# Shaping a minibinder against a tetratricopeptide repeat protein

The target is a tetratricopeptide repeat protein from Cyanophyceae, possibly a single domain of it. Its binding site is a helical surface mixing hydrophobic and polar side chains.

Target sequence: MYNDRGLAQFNLQNYEGAIADFSLAIRLNANDARAYYNRGCACQKHGDEHNAIHDFTQSLRLNPVNVAAYVNRGLARYQLGYQQAAIADLQQAAQGYLHQGETAACHKLLKLLQIQRDTTEWQIASIDA

The starting binder, 64 residues long: MTLFEVIVILYSFNVEKAKSEEEAKSIIRSLLSGYDSPEEREVIYRKTSKAVKKAGLNFDPRKL

The predicted pose of the binder on its target:
Amino acid sequence: MYNDRGLAQFNLQNYEGAIADFSLAIRLNANDARAYYNRGCACQKHGDEHNAIHDFTQSLRLNPVNVAAYVNRGLARYQLGYQQAAIADLQQAAQGYLHQGETAACHKLLKLLQIQRDTTEWQIASIDA
Amino acid sequence: MTLFEVIVILYSFNVEKAKSEEEAKSIIRSLLSGYDSPEEREVIYRKTSKAVKKAGLNFDPRKL
């Protein structure tokens, strides 16, 4: 009920209302990975990148194969200046697309990641991190 | 956001930080090479035009 209403509010671009509805869904079921993911998306659209990262992180703890959550957390981290953490998330997303057979999506992410290497001096995130 | 939206945003940040007009053009050409749809290319032109202006550069991505 609150997930459906939150999505309707989100589609109407009422992100504050969507956040409220997804928060109610989470209070009723704290293990609802989709509600965390949806609230993260609404937070991100609302410009609240810190809360978006928190919500995507909770969603990924509950559903670690959600490639879209890695993509969106990567964006949020990049916008806050956490460039190495953002790159790590985008690398996870590229690996996820590859495992799902989405080779075009994987290639587009790898091409973006190559631009980051070429235009800034950055270190590829350690895989043991 | 969709993967397309995220990719355009991140490329645009790289355009804003470009050290030269040639670097910015190279970044935009790389982005454009991945998308053939007129609708997607229009979004790219619009977003990268804003990034070019923010970087203090004076070329038009539509003319690349």
């Amino acid at each position: 009920m609150y997930n459906d209403r939150g999505l309707a509010q989100f589609n109407l671009q009422n992100y504050e209302g969507a956040i409220a509805d997804f928060s109610l869904a989470i209070r009723l079921n704290a293990n609802d990975a989709r509600a965390y993911y949806n609230r993260g998306c609404a937070c991100q659209k609302h410009g609240d990148e810190h809360n978006a990262i928190h919500d995507f992180t909770q969603s990924l703890r509950l559903n670690p194969v959600n490639v879209a959550a890695y993509v969106n957390r990567g964006l949020a981290r990049y916008q806050l200046g956490y460039q190495q953490a953002a790159i790590a998330d985008l690398q996870q997303a590229a690996q996820g697309y590859l495992h799902q057979g989405e080779t075009a999506a994987c290639h587009k992410l790898l091409k973006l990641l190559q631009i980051q290497r070429d235009t800034t001096e950055w270190q590829i995130a350690s895989i043991d991190a | 956001m969709t993967l397309f939206e995220v990719i355009v945003i991140l490329y645009s940040f790289n355009v804003e930080k470009a050290k030269s007009e040639e670097e910015a053009k190279s970044i935009i050409r790389s982005l454009l090479s991945g998308y053939d749809s007129p609708e997607e290319r229009e979004v790219i032109y619009r977003k990268t035009s804003k990034a070019v202006k923010k970087a203090g550069l004076n070329f038009d991505p539509r003319k690349l």

All structures and outcomes here come from computer modelling, and none has been confirmed by experiment. Each design is compared with the template, the best design up to that point.

## Helix 1 and the loop after helix 2

What happens if the binder's Asn14 goes to Leu? The substitution is predicted to diminish binding sharply. In helix 1, Asn14 rests against the target's Ile115, a plausible partner for leucine, yet the new design finds no reliable placement. The contacts do not say why.

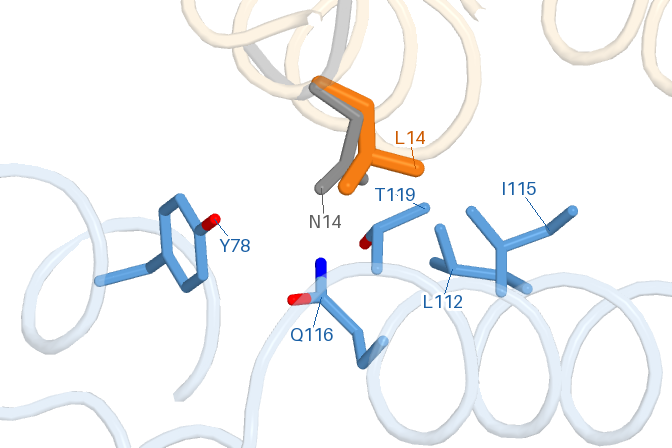
Asn14 to Leu, overlaid on the earlier pose near target Ile115, Gln116 and Thr119, with the old side chain gray, the new one orange and target residues blue. These views use one predicted model apiece and draw its polar contacts as dashes; the text goes by what most predictions agree on, which may be fewer bonds.

How about Leu10 to Tyr together with Tyr35 to Gln? Predicted binding falls steeply. Leu10 in helix 1 lies against the target's Leu75, Tyr78 and Leu112, while Tyr35 in a loop leans on target Lys108. With both replaced, the model cannot place the binder with confidence, and neither substitution can be blamed alone.

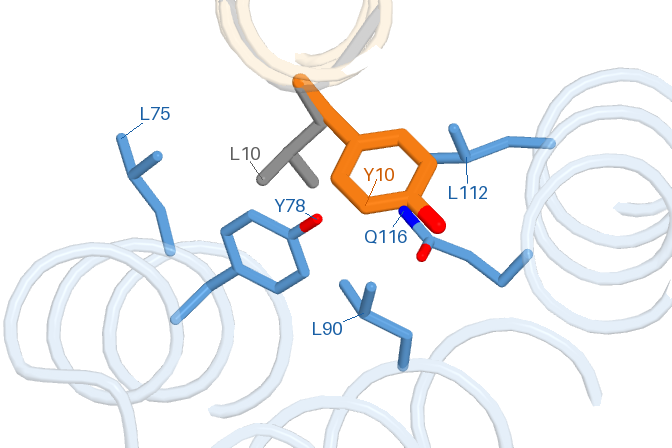
Leu10 to Tyr, overlaid on the earlier pose near target Leu75, Tyr78 and Leu112.

## Helix 2

What does Ser30 to Phe do? It leaves predicted binding about where it was. The serine makes a backbone hydrogen bond with the target's Lys111, whereas the phenylalanine makes one with Lys108 and lies against both lysines. Binder Glu5 gains a salt bridge to target Lys45, but binder Ser33 loses its hydrogen bond to Lys111, among other exchanges that may cancel out.

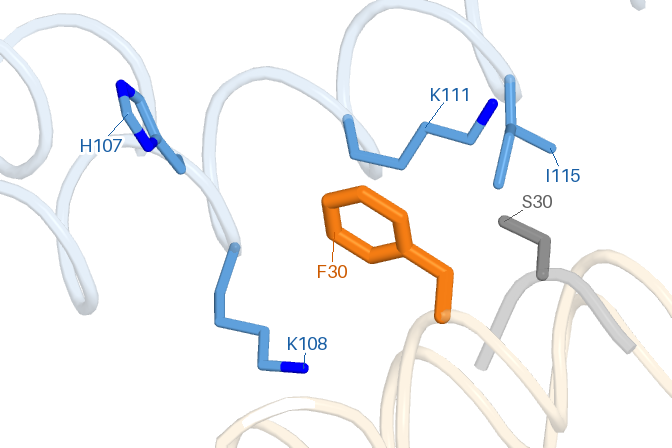
Ser30 to Phe beside target Lys108 and Lys111.

And Glu23 to Gln? This is predicted to boost binding, and the design becomes the template. Glu23 has no lasting target contact, and glutamine only grazes the target's Asp118 and Thr119. Removing a negative charge near Asp118 may let the binder settle closer: its Asn14 now meets target Gln116 and hydrogen-bonds to Thr119, and its Ile27 reaches Ile115.

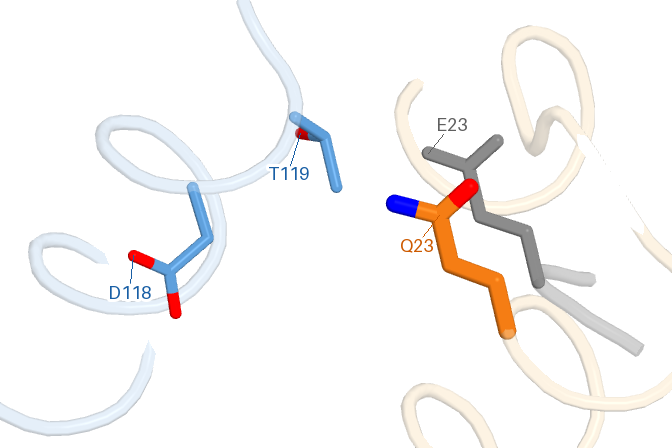
Glu23 to Gln beside target Asp118 and Thr119.

What if Ser30 goes to His? The model expects diminished binding. Histidine keeps the backbone hydrogen bond to the target's Lys111 and also packs against it, but binder Asn14 loses its packing on target Gln116, and binder Ile27 leaves Ile115. Neither ring tried at position 30 improves on serine.

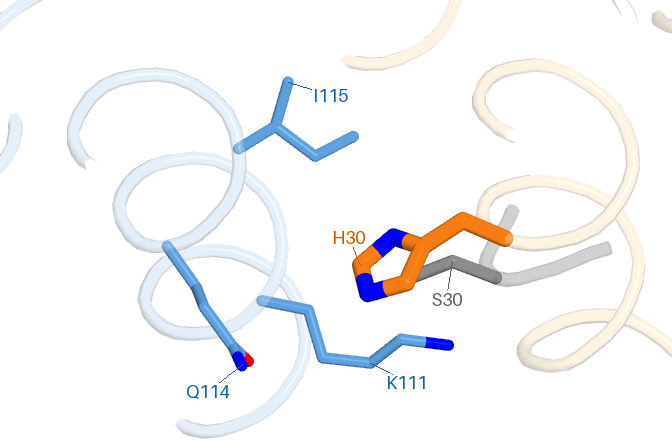
Ser30 to His beside target Lys111, Gln114 and Ile115.

## The middle of the interface

How does Leu10 to Trp fare alongside Phe13 to Lys? The pair is predicted to boost binding and is carried into the template. Tryptophan keeps leucine's partners on the target, extends to Gly74, Ala86 and Leu90, and hydrogen-bonds to Gln116. Lys13 lies against target Tyr78, as the phenylalanine did, and binder Asn14 gains hydrogen bonds to Tyr78 and Gln116. A large indole filling a hydrophobic pocket is a plausible explanation, though the substitutions are not separated.

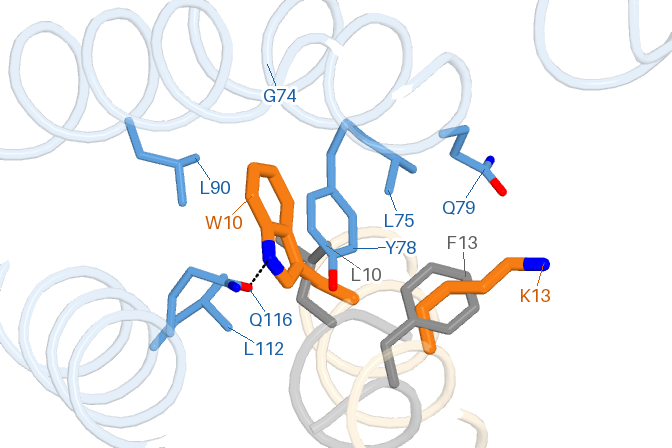
Leu10 to Trp and Phe13 to Lys among target Gly74, Leu75, Tyr78, Leu90, Leu112 and Gln116.

What comes of Ile27 to Leu, in helix 2? Binding is predicted to diminish. Both isomers touch the target's Ile115, but with leucine, binder Asn14 loses its hydrogen bond to target Thr119, and binder Gln23 and Ser30 slip off Trp122 and Ile115, respectively. Isoleucine's branching may help seat its neighbours.

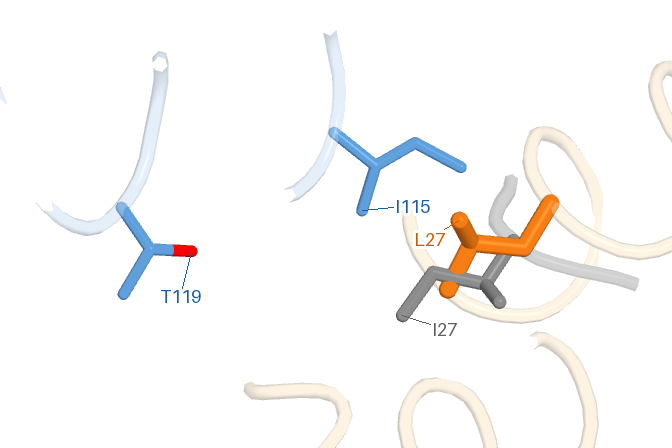
Ile27 to Leu beside target Ile115 and Thr119.

What about Val6 to Tyr, in helix 1? A large loss of binding is predicted. Valine fits against the target's Val71 and Leu75. With tyrosine, the binder adopts another pose, placing this residue by target Leu110, Gln114 and Arg117, which suggests that the original spot suits a smaller side chain.

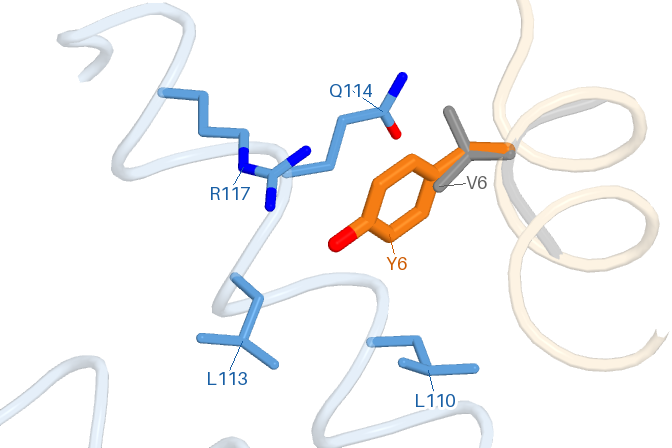
Val6 to Tyr, with the old binder overlaid on the new pose, near target Leu110, Gln114 and Arg117.

What does Asn14 to Leu do in the current template? Here it is predicted to boost binding, and it is kept. Asparagine's hydrogen bonds to the target's Tyr78, Gln116 and Thr119 give way to leucine packing on Ile115, Gln116 and Thr119. The same substitution fared very poorly in the starting binder, so the intervening changes may hold this helix where a hydrophobic side chain can pay off.

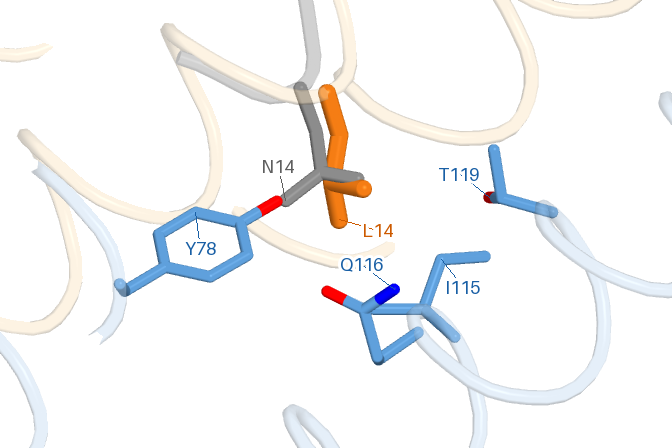
Asn14 to Leu among target Tyr78, Ile115, Gln116 and Thr119.

## The two ends of helix 1

What follows from Met1 to Gln with Leu14 to Val? Together they are predicted to diminish binding. The N-terminal methionine lies on the target's Gln44 and Leu75, while glutamine offers only a backbone hydrogen bond to Asn72. The shorter valine reaches target Thr119 but misses Ile115 and Gln116. Either loss of packing could be responsible.

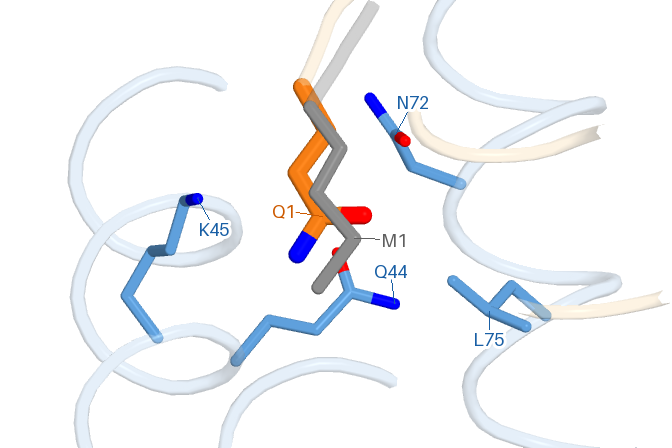
Met1 to Gln near target Gln44, Asn72 and Leu75.

How do the charge reversals Glu5 to Arg and Lys17 to Asp play out? Predicted binding drops heavily, and the binder shifts to a different pose. Glu5 forms a salt bridge with the target's Lys45, and Lys17 just brushes target Gln123; neither replacement holds a steady contact. Setting a positive charge opposite Lys45 is a likely cost, although it is not tested alone.

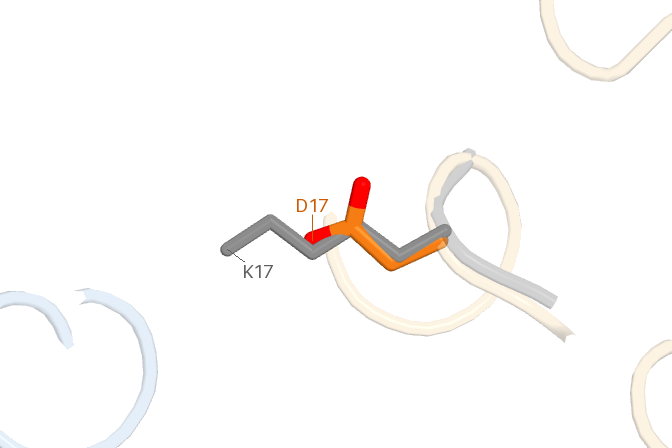
Lys17 to Asp, with the old binder overlaid on the new pose and no target residue close enough to draw.

What does Val6 to Tyr do now that Leu14 is present? It is again predicted to diminish binding greatly. This time tyrosine stays on the target's Val71 and Leu75 and adds hydrogen bonds to Gln44 and Asn72. However, binder Met1 loses its packing and binder Glu5 its salt bridge, so the ring seems to crowd out its neighbours.

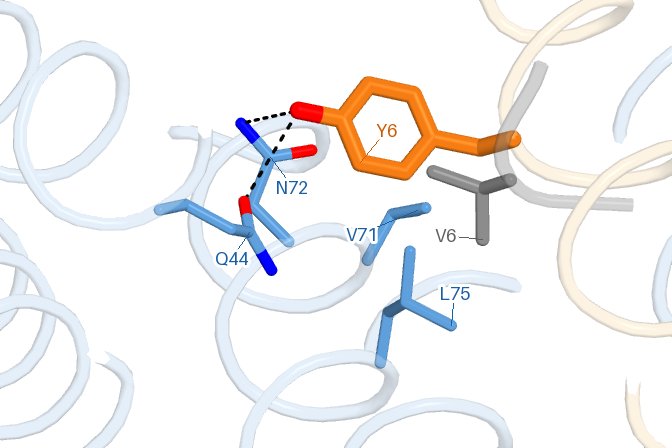
Val6 to Tyr among target Gln44, Val71, Asn72 and Leu75.

And Lys19 to Arg, in the loop after helix 1? The prediction is essentially unchanged. Lysine rests on the target's Trp122 and arginine on Gln123 instead, while binder Leu14 loses touch with Ile115. This edge of the site appears to accept either long, positive side chain.

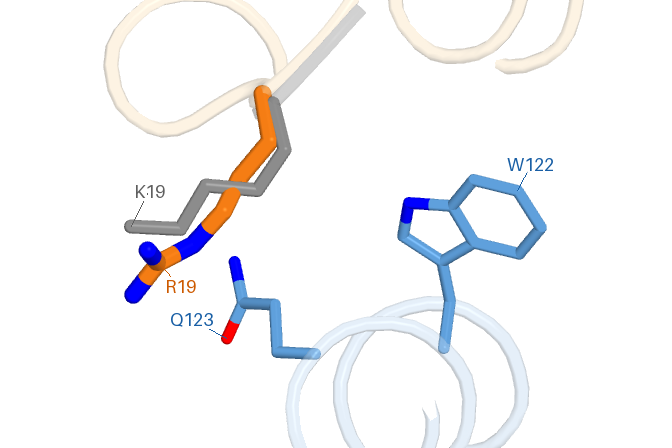
Lys19 to Arg beside target Trp122 and Gln123.

What happens with Leu14 to Pro? The model predicts much weaker binding. Of leucine's target partners, proline keeps only Thr119, and binder Ile27 and Glu5 lose their contacts with Ile115 and Lys45, respectively. Lacking a backbone amide hydrogen, proline may also distort helix 1.

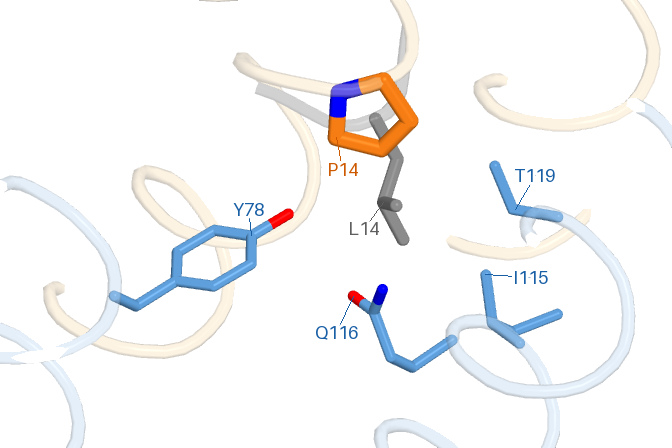
Leu14 to Pro among target Tyr78, Ile115, Gln116 and Thr119.

How does Tyr11 to Ser combine with Leu14 to Tyr? This design is predicted to diminish binding severely. Tyr11 covers the target's Leu112 and Ile115, whereas serine scarcely reaches Leu112. The new Tyr14 packs widely and hydrogen-bonds to target Gln116 and the backbone of Leu112, but binder Trp10 loses its own bond to Gln116. The cost could lie in the lost cover, the competition for Gln116, or both.

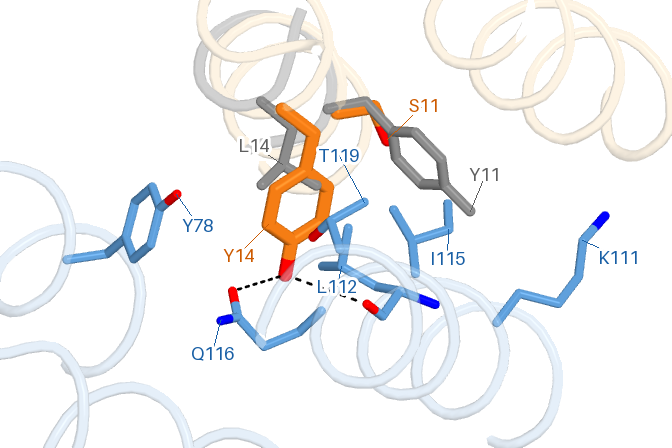
Tyr11 to Ser and Leu14 to Tyr among target Tyr78, Leu112, Ile115 and Gln116.

## Along both helices

What if Leu3, early in helix 1, goes to Arg? A steep decline in binding is predicted. Leucine nestles among the target's Val71, Tyr97, Ala105 and Leu109. Arginine keeps only Tyr97 and forms a salt bridge with target Glu102, while binder Met1 and Glu5 lose their contacts. The new charge pair apparently cannot replace a filled hydrophobic patch.

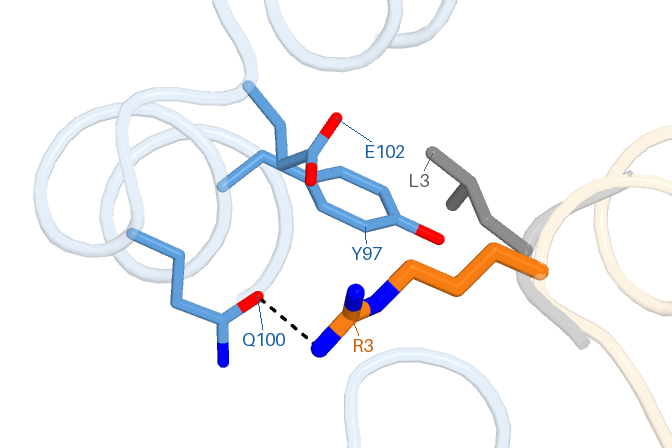
Leu3 to Arg, with the old binder overlaid on the new pose, near target Tyr97, Gln100 and Glu102.

What about Trp10 to His with Lys19 to Thr? The combination is expected to diminish binding. Histidine preserves the hydrogen bond to the target's Gln116 but falls short of Gly74, Ala86 and Leu90, and threonine only skims target Trp122. This fits the idea that the pocket rewards tryptophan's size, though position 19 may contribute.

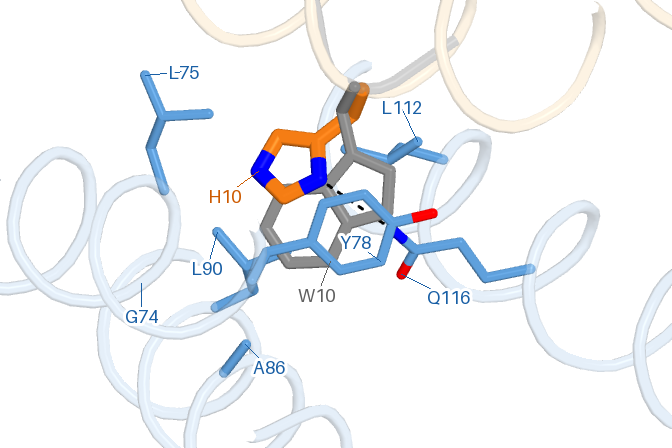
Trp10 to His among target Gly74, Leu75, Tyr78, Ala86, Leu90, Leu112 and Gln116.

How is Ile9 to Tyr received? Modelled binding diminishes drastically. Ile9 in helix 1 sits against the target's Leu75, whereas tyrosine finds no stable partner and the binder takes a different pose. As at position 6, a compact aliphatic side chain seems to suit Leu75 better.

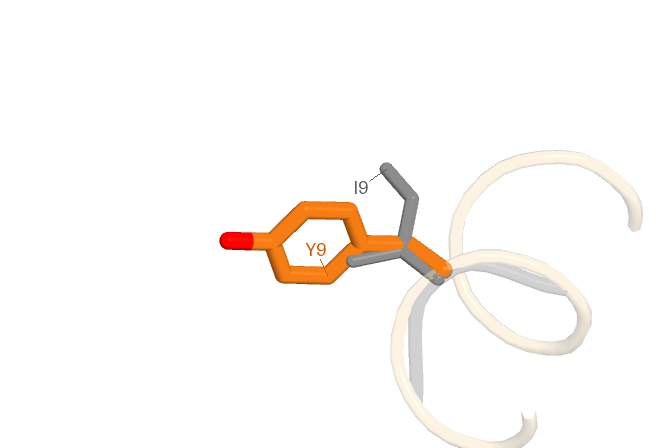
Ile9 to Tyr, with the old binder overlaid on the new pose and no target residue close enough to draw.

What do Gln23 to Thr and Ser33 to Gln do in helix 2? They make little difference to predicted binding, so the template stays. Threonine rests on the target's Trp122 as glutamine does, and Gln33 trades serine's hydrogen bond to target Lys111 for a glancing contact. That bond may matter little.

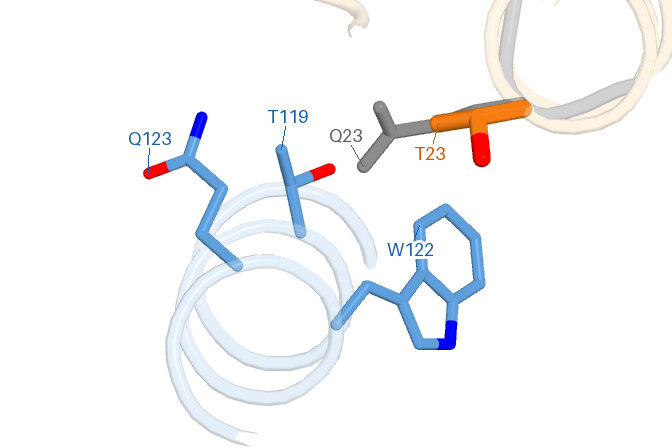
Gln23 to Thr beside target Thr119, Trp122 and Gln123.

## The whole interface

The best design carries Leu10 to Trp, Phe13 to Lys, Asn14 to Leu and Glu23 to Gln. It is predicted to bind far better than the starting binder, with a confidently modelled interface.

Its sequence: MTLFEVIVIWYSKLVEKAKSEEQAKSIIRSLLSGYDSPEEREVIYRKTSKAVKKAGLNFDPRKL

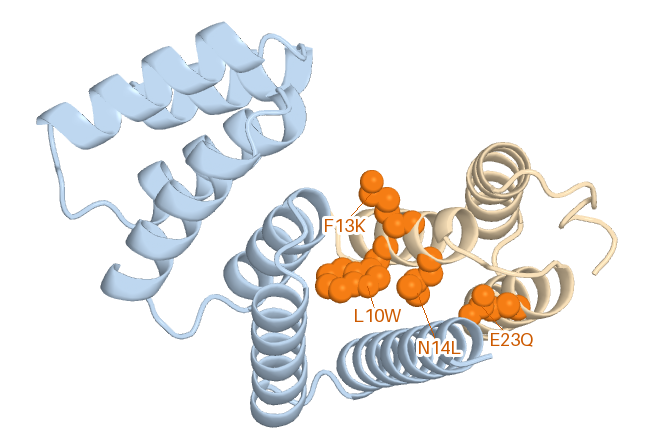
The final complex, with the target pale blue, the binder pale orange and side chains that differ from the start as orange spheres.

The predictions favor a binder whose helix 1 lays a hydrophobic face along this target. Leu3 fills the patch around target Tyr97 and Leu109, compact Val6 and Ile9 meet Leu75, and Trp10 reaches toward Leu90 while hydrogen-bonding to Gln116. Binder Tyr11, Leu14 and Ile27 gather around target Ile115, with Leu14 favored only once the other substitutions are in place. At the edges, the models favor keeping a negative charge at position 5 opposite target Lys45 and a neutral residue at 23 near Asp118, while positions 19 and 33 allow some variation.

The predictions argue against tyrosine at 6 or 9, arginine at 3, proline at 14, leucine at 27 and histidine at 30. They also discourage giving up hydrophobic packing for a new hydrogen bond or salt bridge.